The site on the ribosomal protein S18 acetylase RimI from Anaerotignum presents two kinds of chemistry. One side is a stretch of helix and loop bearing tyrosine, valine, alanine and threonine, with nonpolar surface to cover. The other is a turn between strands, where backbone groups and an aspartate give up contact with water when buried. A binder spanning the site has to accommodate both.

Target sequence: MGKTEMMSKEMRQAVLEDVPTILALLQKRIDWMDEKGLYQWNKTAYLTVYPAEYFAERIGENSVFLAMDGDKAIGVIALFDVDPRWDNDKDAYYVHHLATDPAYPGLGREILTFAETYARNAGKEVLRLDSQKVNDDLSRYYEALGYPAVGECIDGAYVGIKREKPLNG

Starting design, a 64-residue minibinder: MTEEEAREFIKFLLRKFRERGITPHPSSFSVEAIKELYESGGAGWLTREEFQEIYRRFKERRAQ

Predicted starting complex, target first:
């Protein structure tokens, strides 16, 4: 069990009492993006579009998970059954709101590994997401993790690359 | 349009989308994107007709 420390972090479903913590985590990531001079969530109306009541609703649907280090929430991910940017042509979970505490590099990969296992155990065929088309670094990141492009999506001014990872192949 | 006015318009626009059960991508609603749309007189990701109607109702609300 030489990897117990890397696997000591716990994933759990979020509860309504976690909403302020989720917003703080997302704000911390947004602040980090500003500090790094990035053009991502920090340059959008992210927390105006996804306010407290949005997350409360998603938690009520059991769609939101937290990564915990003891009592400290260090990451968040939402897994939806359907996504309006897709045809919803396969049994899938759709990854949204993947964010980690900047003090925990590499945690995004760990959370995605959890999501893949969770989806596989639920009988899903694929795990899907979309990422900003113009963001080459993000594209390289997801491709290296086994999420090749399968198409594009448009949502207003957003142009995304649709990506999926097969769970049974 | 001032930055403050853009922020208020964004909230108004998003409420209209939420009433229809739609959660659009946040990239379309940055303050910069809304200011550019206002300065261009519509177009972009909203049709000119859609922009004019939503903006008219926003102005009516602010006049109260």

All structures and outcomes here are computed rather than measured. At the start, binder L14 in the first helix rests on target T48 and V49, the binder loop from T23 to S28 reaches across the site, and binder W45 lies against target G156 and A157.

## Candidate 1: T23I, H25D, P26Y, S28H

Binder T23 rests on target Y50, and P26 sits among target A45, Y46, V49 and Y50. Binder H25 contacts target R85, D155 and Y158, while S28 hydrogen-bonds to the target backbone at A157.

Relative to the starting design, these substitutions are predicted to weaken the association, and they are dropped. No reliable binding mode emerges. Crowding by tyrosine or repulsion between the new aspartate and target D155 could contribute, but neither is tested alone.

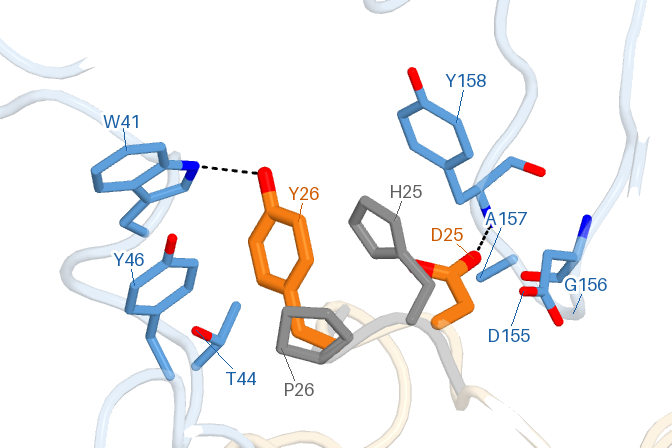
P26Y and H25D near target Y46, D155 and Y158, with old side chains in gray, new ones in orange and target residues in blue. In every panel, a dashed line is a polar contact in that particular model; the text counts only contacts that most of the models share.

## Candidate 2: K11R, R18H, F29I, S30D

Binder K11 and R18 graze target T48, F29 brushes target A45 and V49, and S30 lightly meets target K43, T44 and A45.

Per the model, the set probably impairs recognition of the target, so the starting design stays. The binder cannot be placed with confidence, and such light original contacts do not explain why.

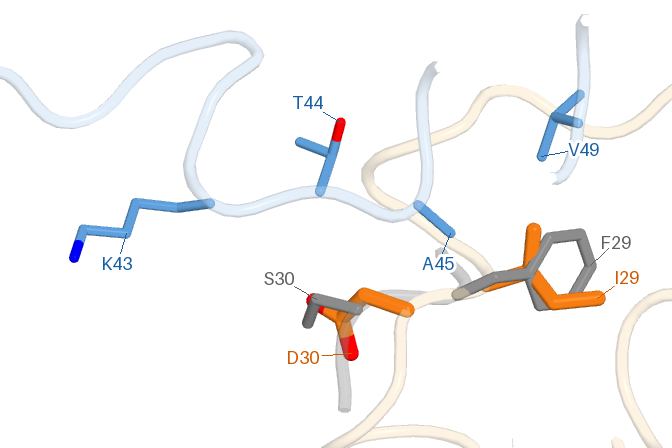
S30D and F29I beside target K43, T44, A45 and V49.

## Candidate 3: S27Q, F29V

Binder S27 lies against target Y158, and F29 just reaches target A45 and V49.

Following these substitutions, the target is expected to be bound about as well as before, and neither is kept. Binder Q27 stays on target Y158 and adds a hydrogen bond to target Q132, while V29 remains marginal. However, binder P26 loses its packing and backbone hydrogen bond with target A45, and H25 leaves target R85. The gain and losses may cancel.

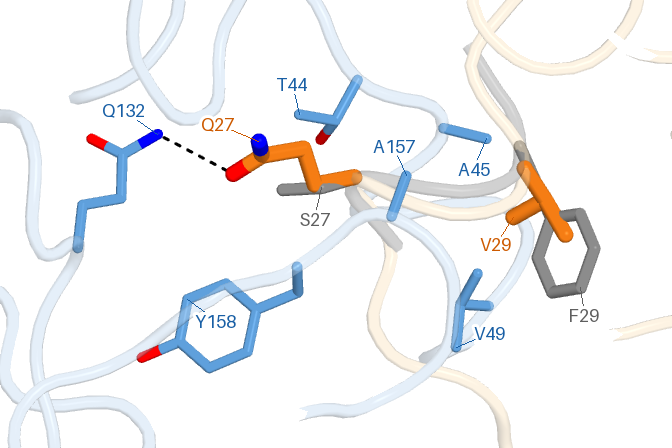
S27Q and F29V with target A45, V49, Q132 and Y158.

## Candidate 4: F29M, S30T

Binder F29 and S30 skim the target, the first at A45 and V49, the second from K43 to A45.

With this pair, the model suggests, the binder may well bind more avidly, and the candidate becomes the best design so far. M29 settles onto target V49 and T30 onto target T44. Binder S28 gains contact with target G156 and a hydrogen bond to the Y158 backbone, and binder W45 bonds to target D155. Methionine's flexibility and threonine's extra methyl plausibly seat the loop more closely, though their contributions are not separated here.

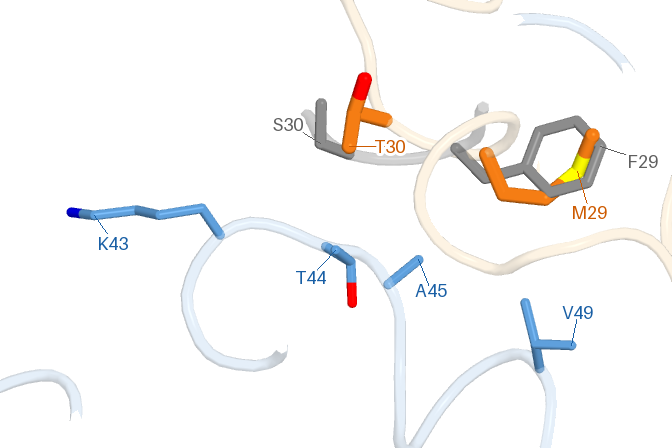
S30T and F29M beside target K43, T44, A45 and V49.

## Candidate 5: R18K, S28L, M29L, V31L

Binder S28 hydrogen-bonds to the target backbone at D155, A157 and Y158, and M29 covers target V49. Binder R18 grazes target P51 and E53, while V31 in the second helix makes no lasting contact.

Relative to the best design so far, the modelled association is far weaker, and the set is discarded. No dependable pose results. Leucine cannot replace the serine hydroxyl's hydrogen bonds, which is one possible cause.

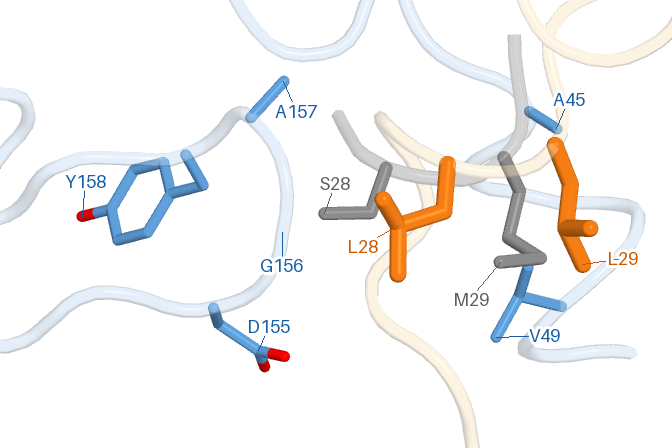
S28L and M29L with target V49 and D155 through Y158.

## Candidate 6: R18M, H25R

Binder R18 lies at the rim by target P51 and E53. H25 rests against target D155 and Y158, its backbone hydrogen-bonding to D155.

Per the model, the pair probably impairs recognition severely, and it is not retained. The binder's placement becomes uncertain. Arginine might seem a natural partner for aspartate, but may fit poorly where a compact ring sat, and R18M could also contribute.

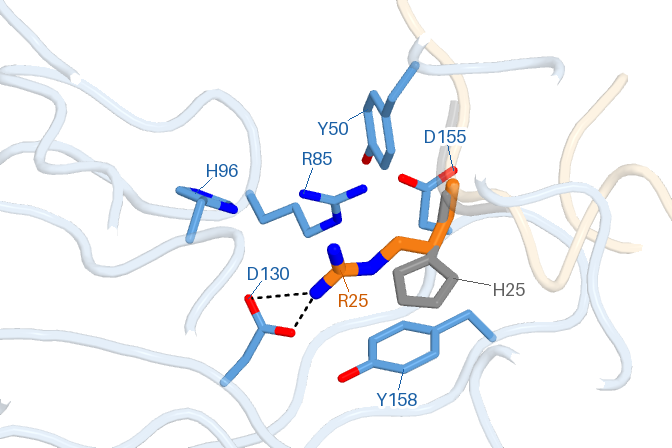
H25R among target Y50, R85, D155 and Y158.

## Candidate 7: S27T, A43R

Binder S27 contacts target Y158, while binder A43, in a later loop, has no consistent partner.

After these substitutions, the target is predicted to be bound about equally well, so the best design so far stands. T27 preserves the contact with target Y158, binder R43 only brushes target G156, and binder S28 loses its packing there. Position 27 appears to have room for an extra methyl.

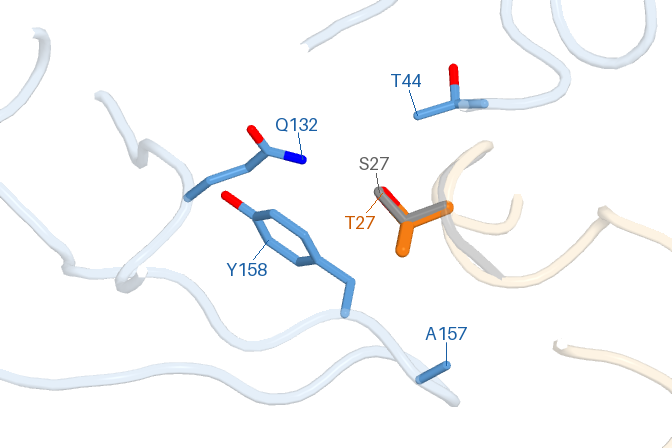
S27T with target T44, Q132, A157 and Y158.

## Candidate 8: S28N

Binder S28 sits against target G156 and hydrogen-bonds to the backbone of target D155, A157 and Y158.

With S28N, the binder is predicted to bind more avidly, and the substitution is carried forward. N28 keeps the backbone bonds to target D155 and A157 and adds one to the D155 side chain. Binder S27 gains packing on target A157, while W45 loses its hydrogen bond and packing with D155. The small amide, which can both donate and accept hydrogen bonds, probably matches this turn better than the shorter hydroxyl.

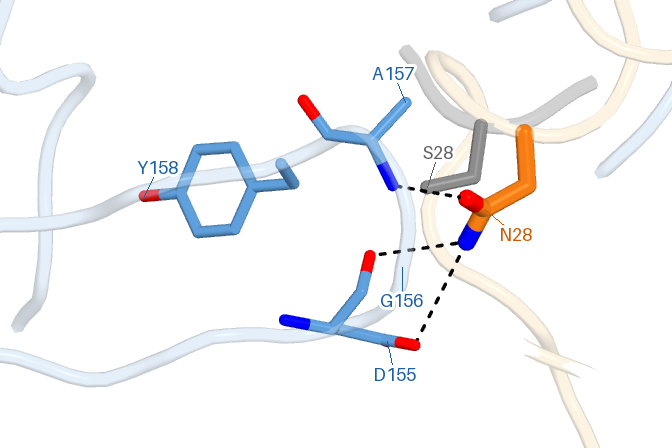
S28N beside target D155, G156, A157 and Y158.

## Candidate 9: K11L, R15E

Binder K11 and R15 lie in the first helix, neither in steady contact with the target.

Relative to the best design so far, the computed association is essentially unaltered, and the pair is not adopted. L11 grazes target T48, E15 stays clear of the target, and binder H25 loses its backbone bond to target D155. The small effect fits their peripheral location.

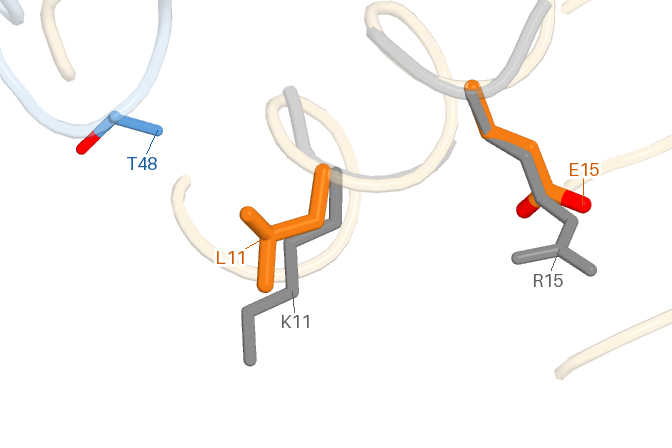
K11L and R15E with target T48.

## Candidate 10: P24A, W45M

Binder P24 lightly touches target V49 and D155, and binder W45 covers target G156.

Per the model, these substitutions probably impair recognition greatly, and both are dropped. A24 only brushes target V49 and Y50, and M45 only target D155. Binder T23 comes off target Y50, and H25 loses its backbone bond to D155. Proline may be bracing the loop, or tryptophan may supply a broad surface that methionine lacks.

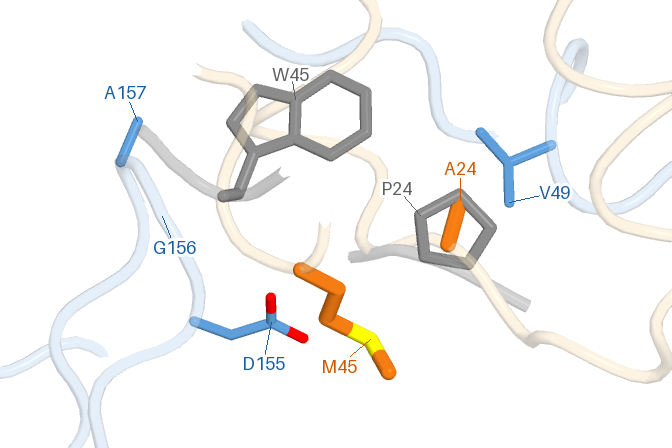
P24A and W45M with target V49, D155, G156 and A157.

## Candidate 11: K11L, R15E, G44S, I54L

The first-helix pair returns with substitutions at binder G44 in a loop and I54 in the third helix. None of the old residues consistently contacts the target.

Following these substitutions, the target is expected to be bound better, and all four join the best design so far. Binder L11 grazes target T48 and S44 grazes target G156, while E15 and L54 remain off the interface and H25 loses its hold on target D155. These contacts do not explain the gain. Since K11L and R15E were neutral by themselves, G44S or I54L is probably involved, perhaps through the binder's own conformation.

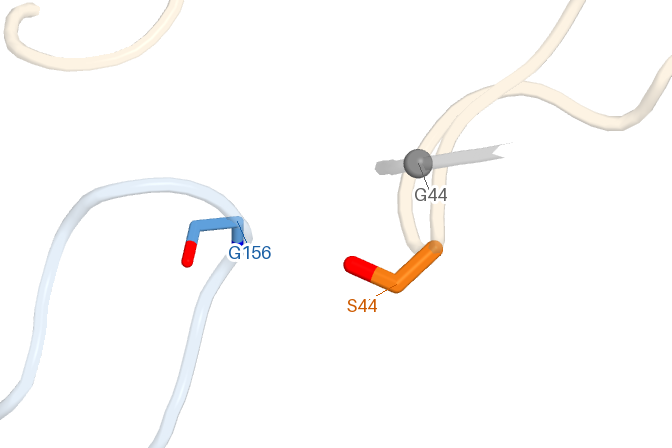
G44S beside target G156.

## Candidate 12: M29F

This restores the original phenylalanine where binder M29 presses on target V49.

With M29F, the binder may well bind far less avidly in the model's estimate, so methionine stays. F29 still covers target V49, but binder S27 leaves target Y158, even as H25 regains its contacts with target D155. The rigid ring may shift the loop where methionine can adapt. This isolated reversal supports a role for M29 in the gain of candidate 4.

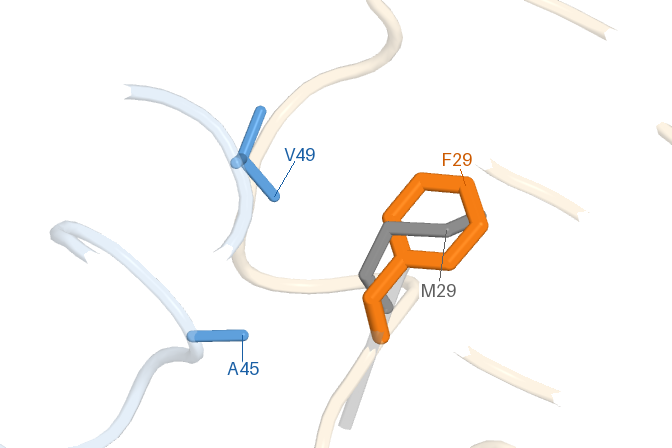
M29F with target A45 and V49.

## Candidate 13: L11V, R18Q, H25L, P26I

Binder L11 and R18 skim the rim, and H25 contacts target R85 and Y158. P26 nestles among target T44, A45, Y46, V49 and Y50, bonding backbone to backbone with A45.

Relative to the best design so far, the predicted association is much weaker, and the set is rejected. No convincing complex forms in the model. Losing proline's compact ring and backbone constraint is a plausible cause, though not an isolated one.

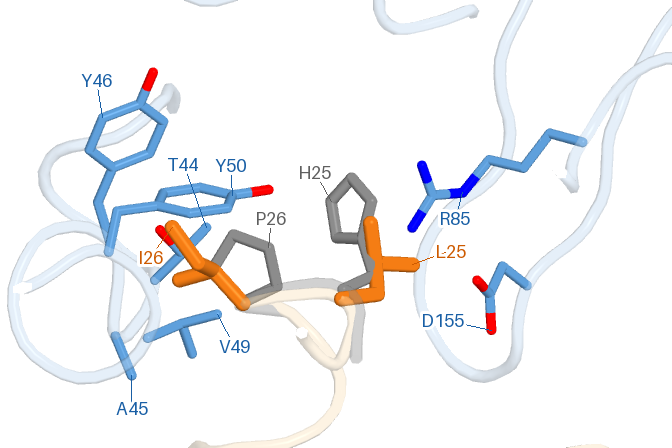
P26I and H25L, laid onto the earlier design's pose, with target A45, Y46, V49, Y50 and R85.

## Candidate 14: R18Y, S27N, M29Y, S44T

Binder S27 lies on target A157 and Y158, and M29 on target V49. Binder R18 brushes target P51 and E53, and S44 brushes target G156.

Per the model, recognition probably suffers badly, and nothing is carried forward. The new contacts cannot be read reliably. M29Y is a reasonable suspect, given how phenylalanine fared there, but the other substitutions may matter too.

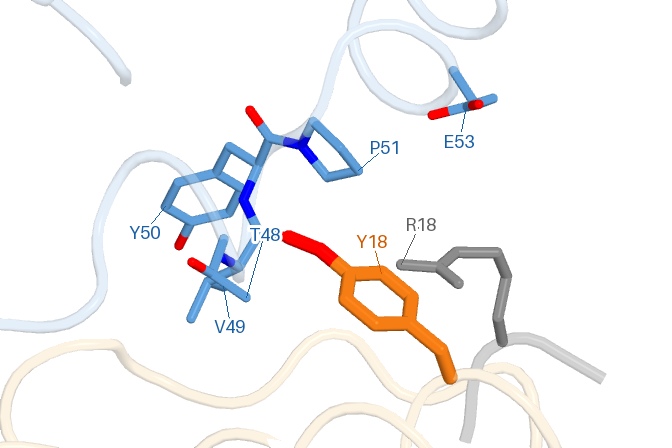
R18Y near target T48, V49, Y50, P51 and E53.

## Candidate 15: N28M, M29I, T30S, A33D

Binder N28 hydrogen-bonds to target D155 and A157, while M29 and T30 cover target V49 and T44. A33, in the binder's second helix, has no regular contact.

After these substitutions, the target is predicted to be bound far worse, and the candidate is set aside. Its pose is unresolved. Removing the amide and the threonine methyl together could loosen the loop on both sides of the site.

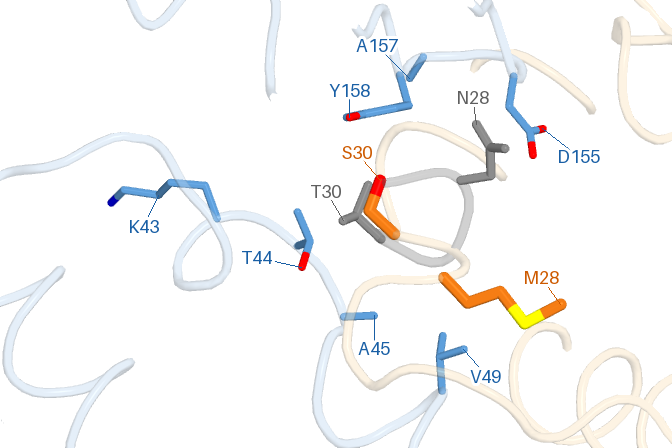
N28M and T30S, overlaid on the earlier design's pose, with target T44, D155 and A157.

## Candidate 16: R18L, N28Y, M29I, S44T

Binder N28 bonds to the target turn and M29 meets target V49, whereas binder R18 and S44 make only glancing contacts.

With this set, the binder is expected to bind much less avidly, and the best design so far is unchanged. There is no trustworthy pose to inspect. Tyrosine may be too large to replace asparagine at the turn, and branched isoleucine may adapt less readily than methionine.

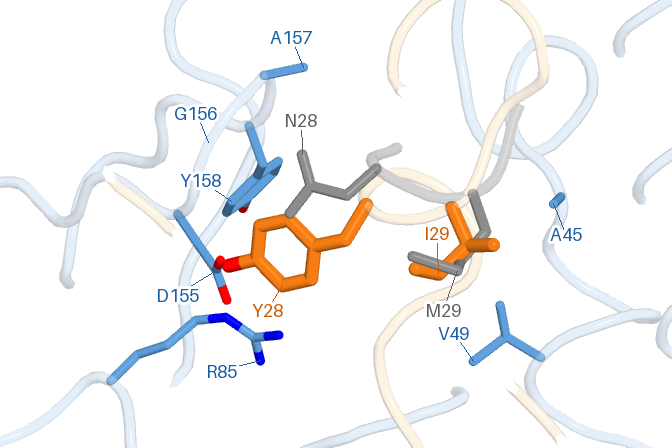
N28Y and M29I, placed on the earlier design's pose, with target V49 and D155 through Y158.

## Candidate 17: P26L, N28Y, M29L, W45S

Binder P26 occupies the patch around target Y46 and Y50, N28 bonds to target D155 and A157, and M29 covers target V49. Binder W45 now only grazes target D155 and G156.

Relative to the best design so far, the computed association weakens sharply, and these substitutions are dropped. The model finds no clear placement. Packing and hydrogen bonding are probably disturbed together, so no single cause can be assigned.

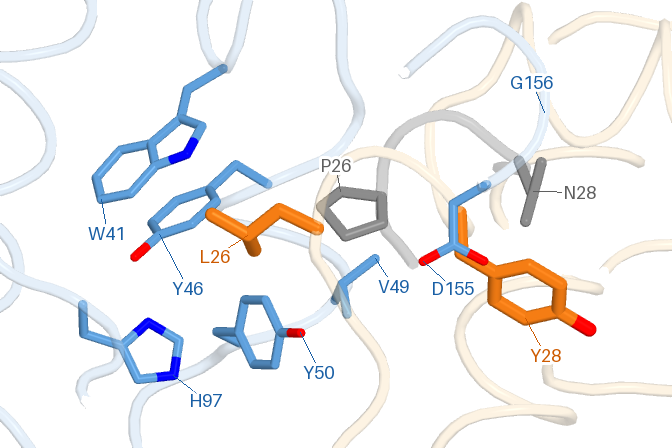
P26L and N28Y with target Y46, V49, Y50, D155 and G156.

## Candidate 18: N28L, M29L, T30F, S44R

Binder N28, M29 and T30 engage the target's turn, V49 and T44 respectively, and binder S44 just reaches target G156.

Per the model, the set probably impairs recognition heavily, and it is not kept. The docking is again uncertain. Leucine offers the turn no side-chain hydrogen bonds, and phenylalanine may crowd target T44.

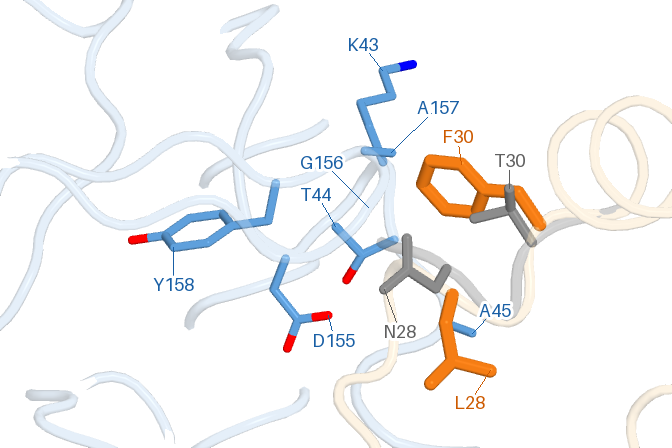
N28L and T30F, superimposed on the earlier design's pose, with target K43, T44, D155 and A157.

## Candidate 19: L11K, N28F

Binder L11 brushes target T48, and N28 hydrogen-bonds to target D155 and A157.

Following this pair, the target is expected to be bound far worse, and neither substitution is adopted. K11 has no steady contact. F28 lies against target D155 and G156 without the hydrogen bonds, binder H25 leaves target R85, and S27 leaves target A157. Since position 11 mattered little in candidate 9, N28F is the likelier cause, probably covering polar groups without giving them a partner.

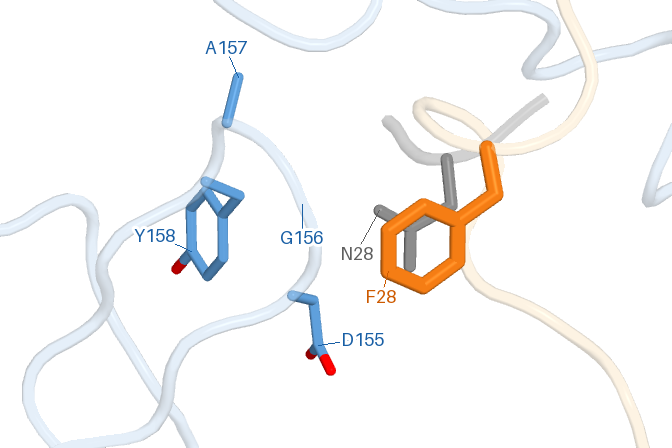
N28F beside target D155, G156, A157 and Y158.

## The resulting design

Candidate 11 is the best overall, carrying K11L, R15E, S28N, F29M, S30T, G44S and I54L. It is predicted to bind far better than the starting design, and its interface is modelled with confidence.

Final sequence: MTEEEAREFILFLLEKFRERGITPHPSNMTVEAIKELYESGGASWLTREEFQELYRRFKERRAQ

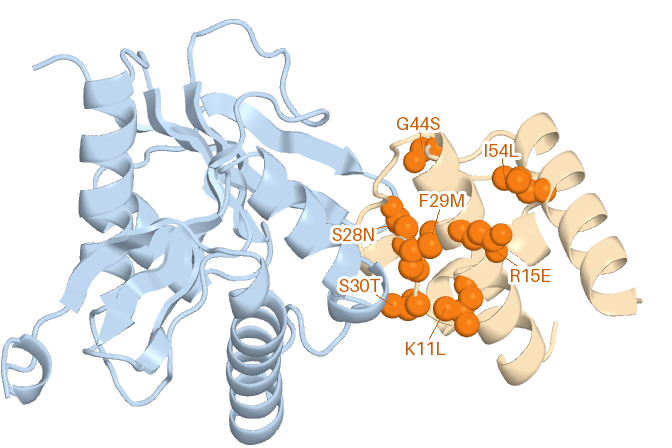
The whole final complex, with the target in pale blue, the binder in pale orange and side chains that differ from the start as orange spheres.

## What this target wants

The predictions favor a binder loop that brings close nonpolar packing to one side of the site and hydrogen bonds to the other. On the nonpolar side, binder P26 sits at the center, bonded to the backbone of target A45. Around it, binder L14 covers target T48 and V49, T23 meets target Y50 and Y54, and T30 meets target T44. Position 29 does best with flexible methionine against target V49.

On the polar side, the predictions favor a small hydrogen-bonding side chain at binder position 28, with asparagine ahead of serine, facing target D155 and A157. Binder H25 lies against target R85 and Y158, and position 27 appears to accept serine, threonine or glutamine beside Y158.

The preferences for N28 and M29 are the best supported, since each rests on a single substitution. The predictions argue against bulky or hydrophobic residues at binder position 28 and aromatic rings at 29. They also discourage replacing H25, P26, or P24 and W45 together, although that evidence comes only from combined substitutions.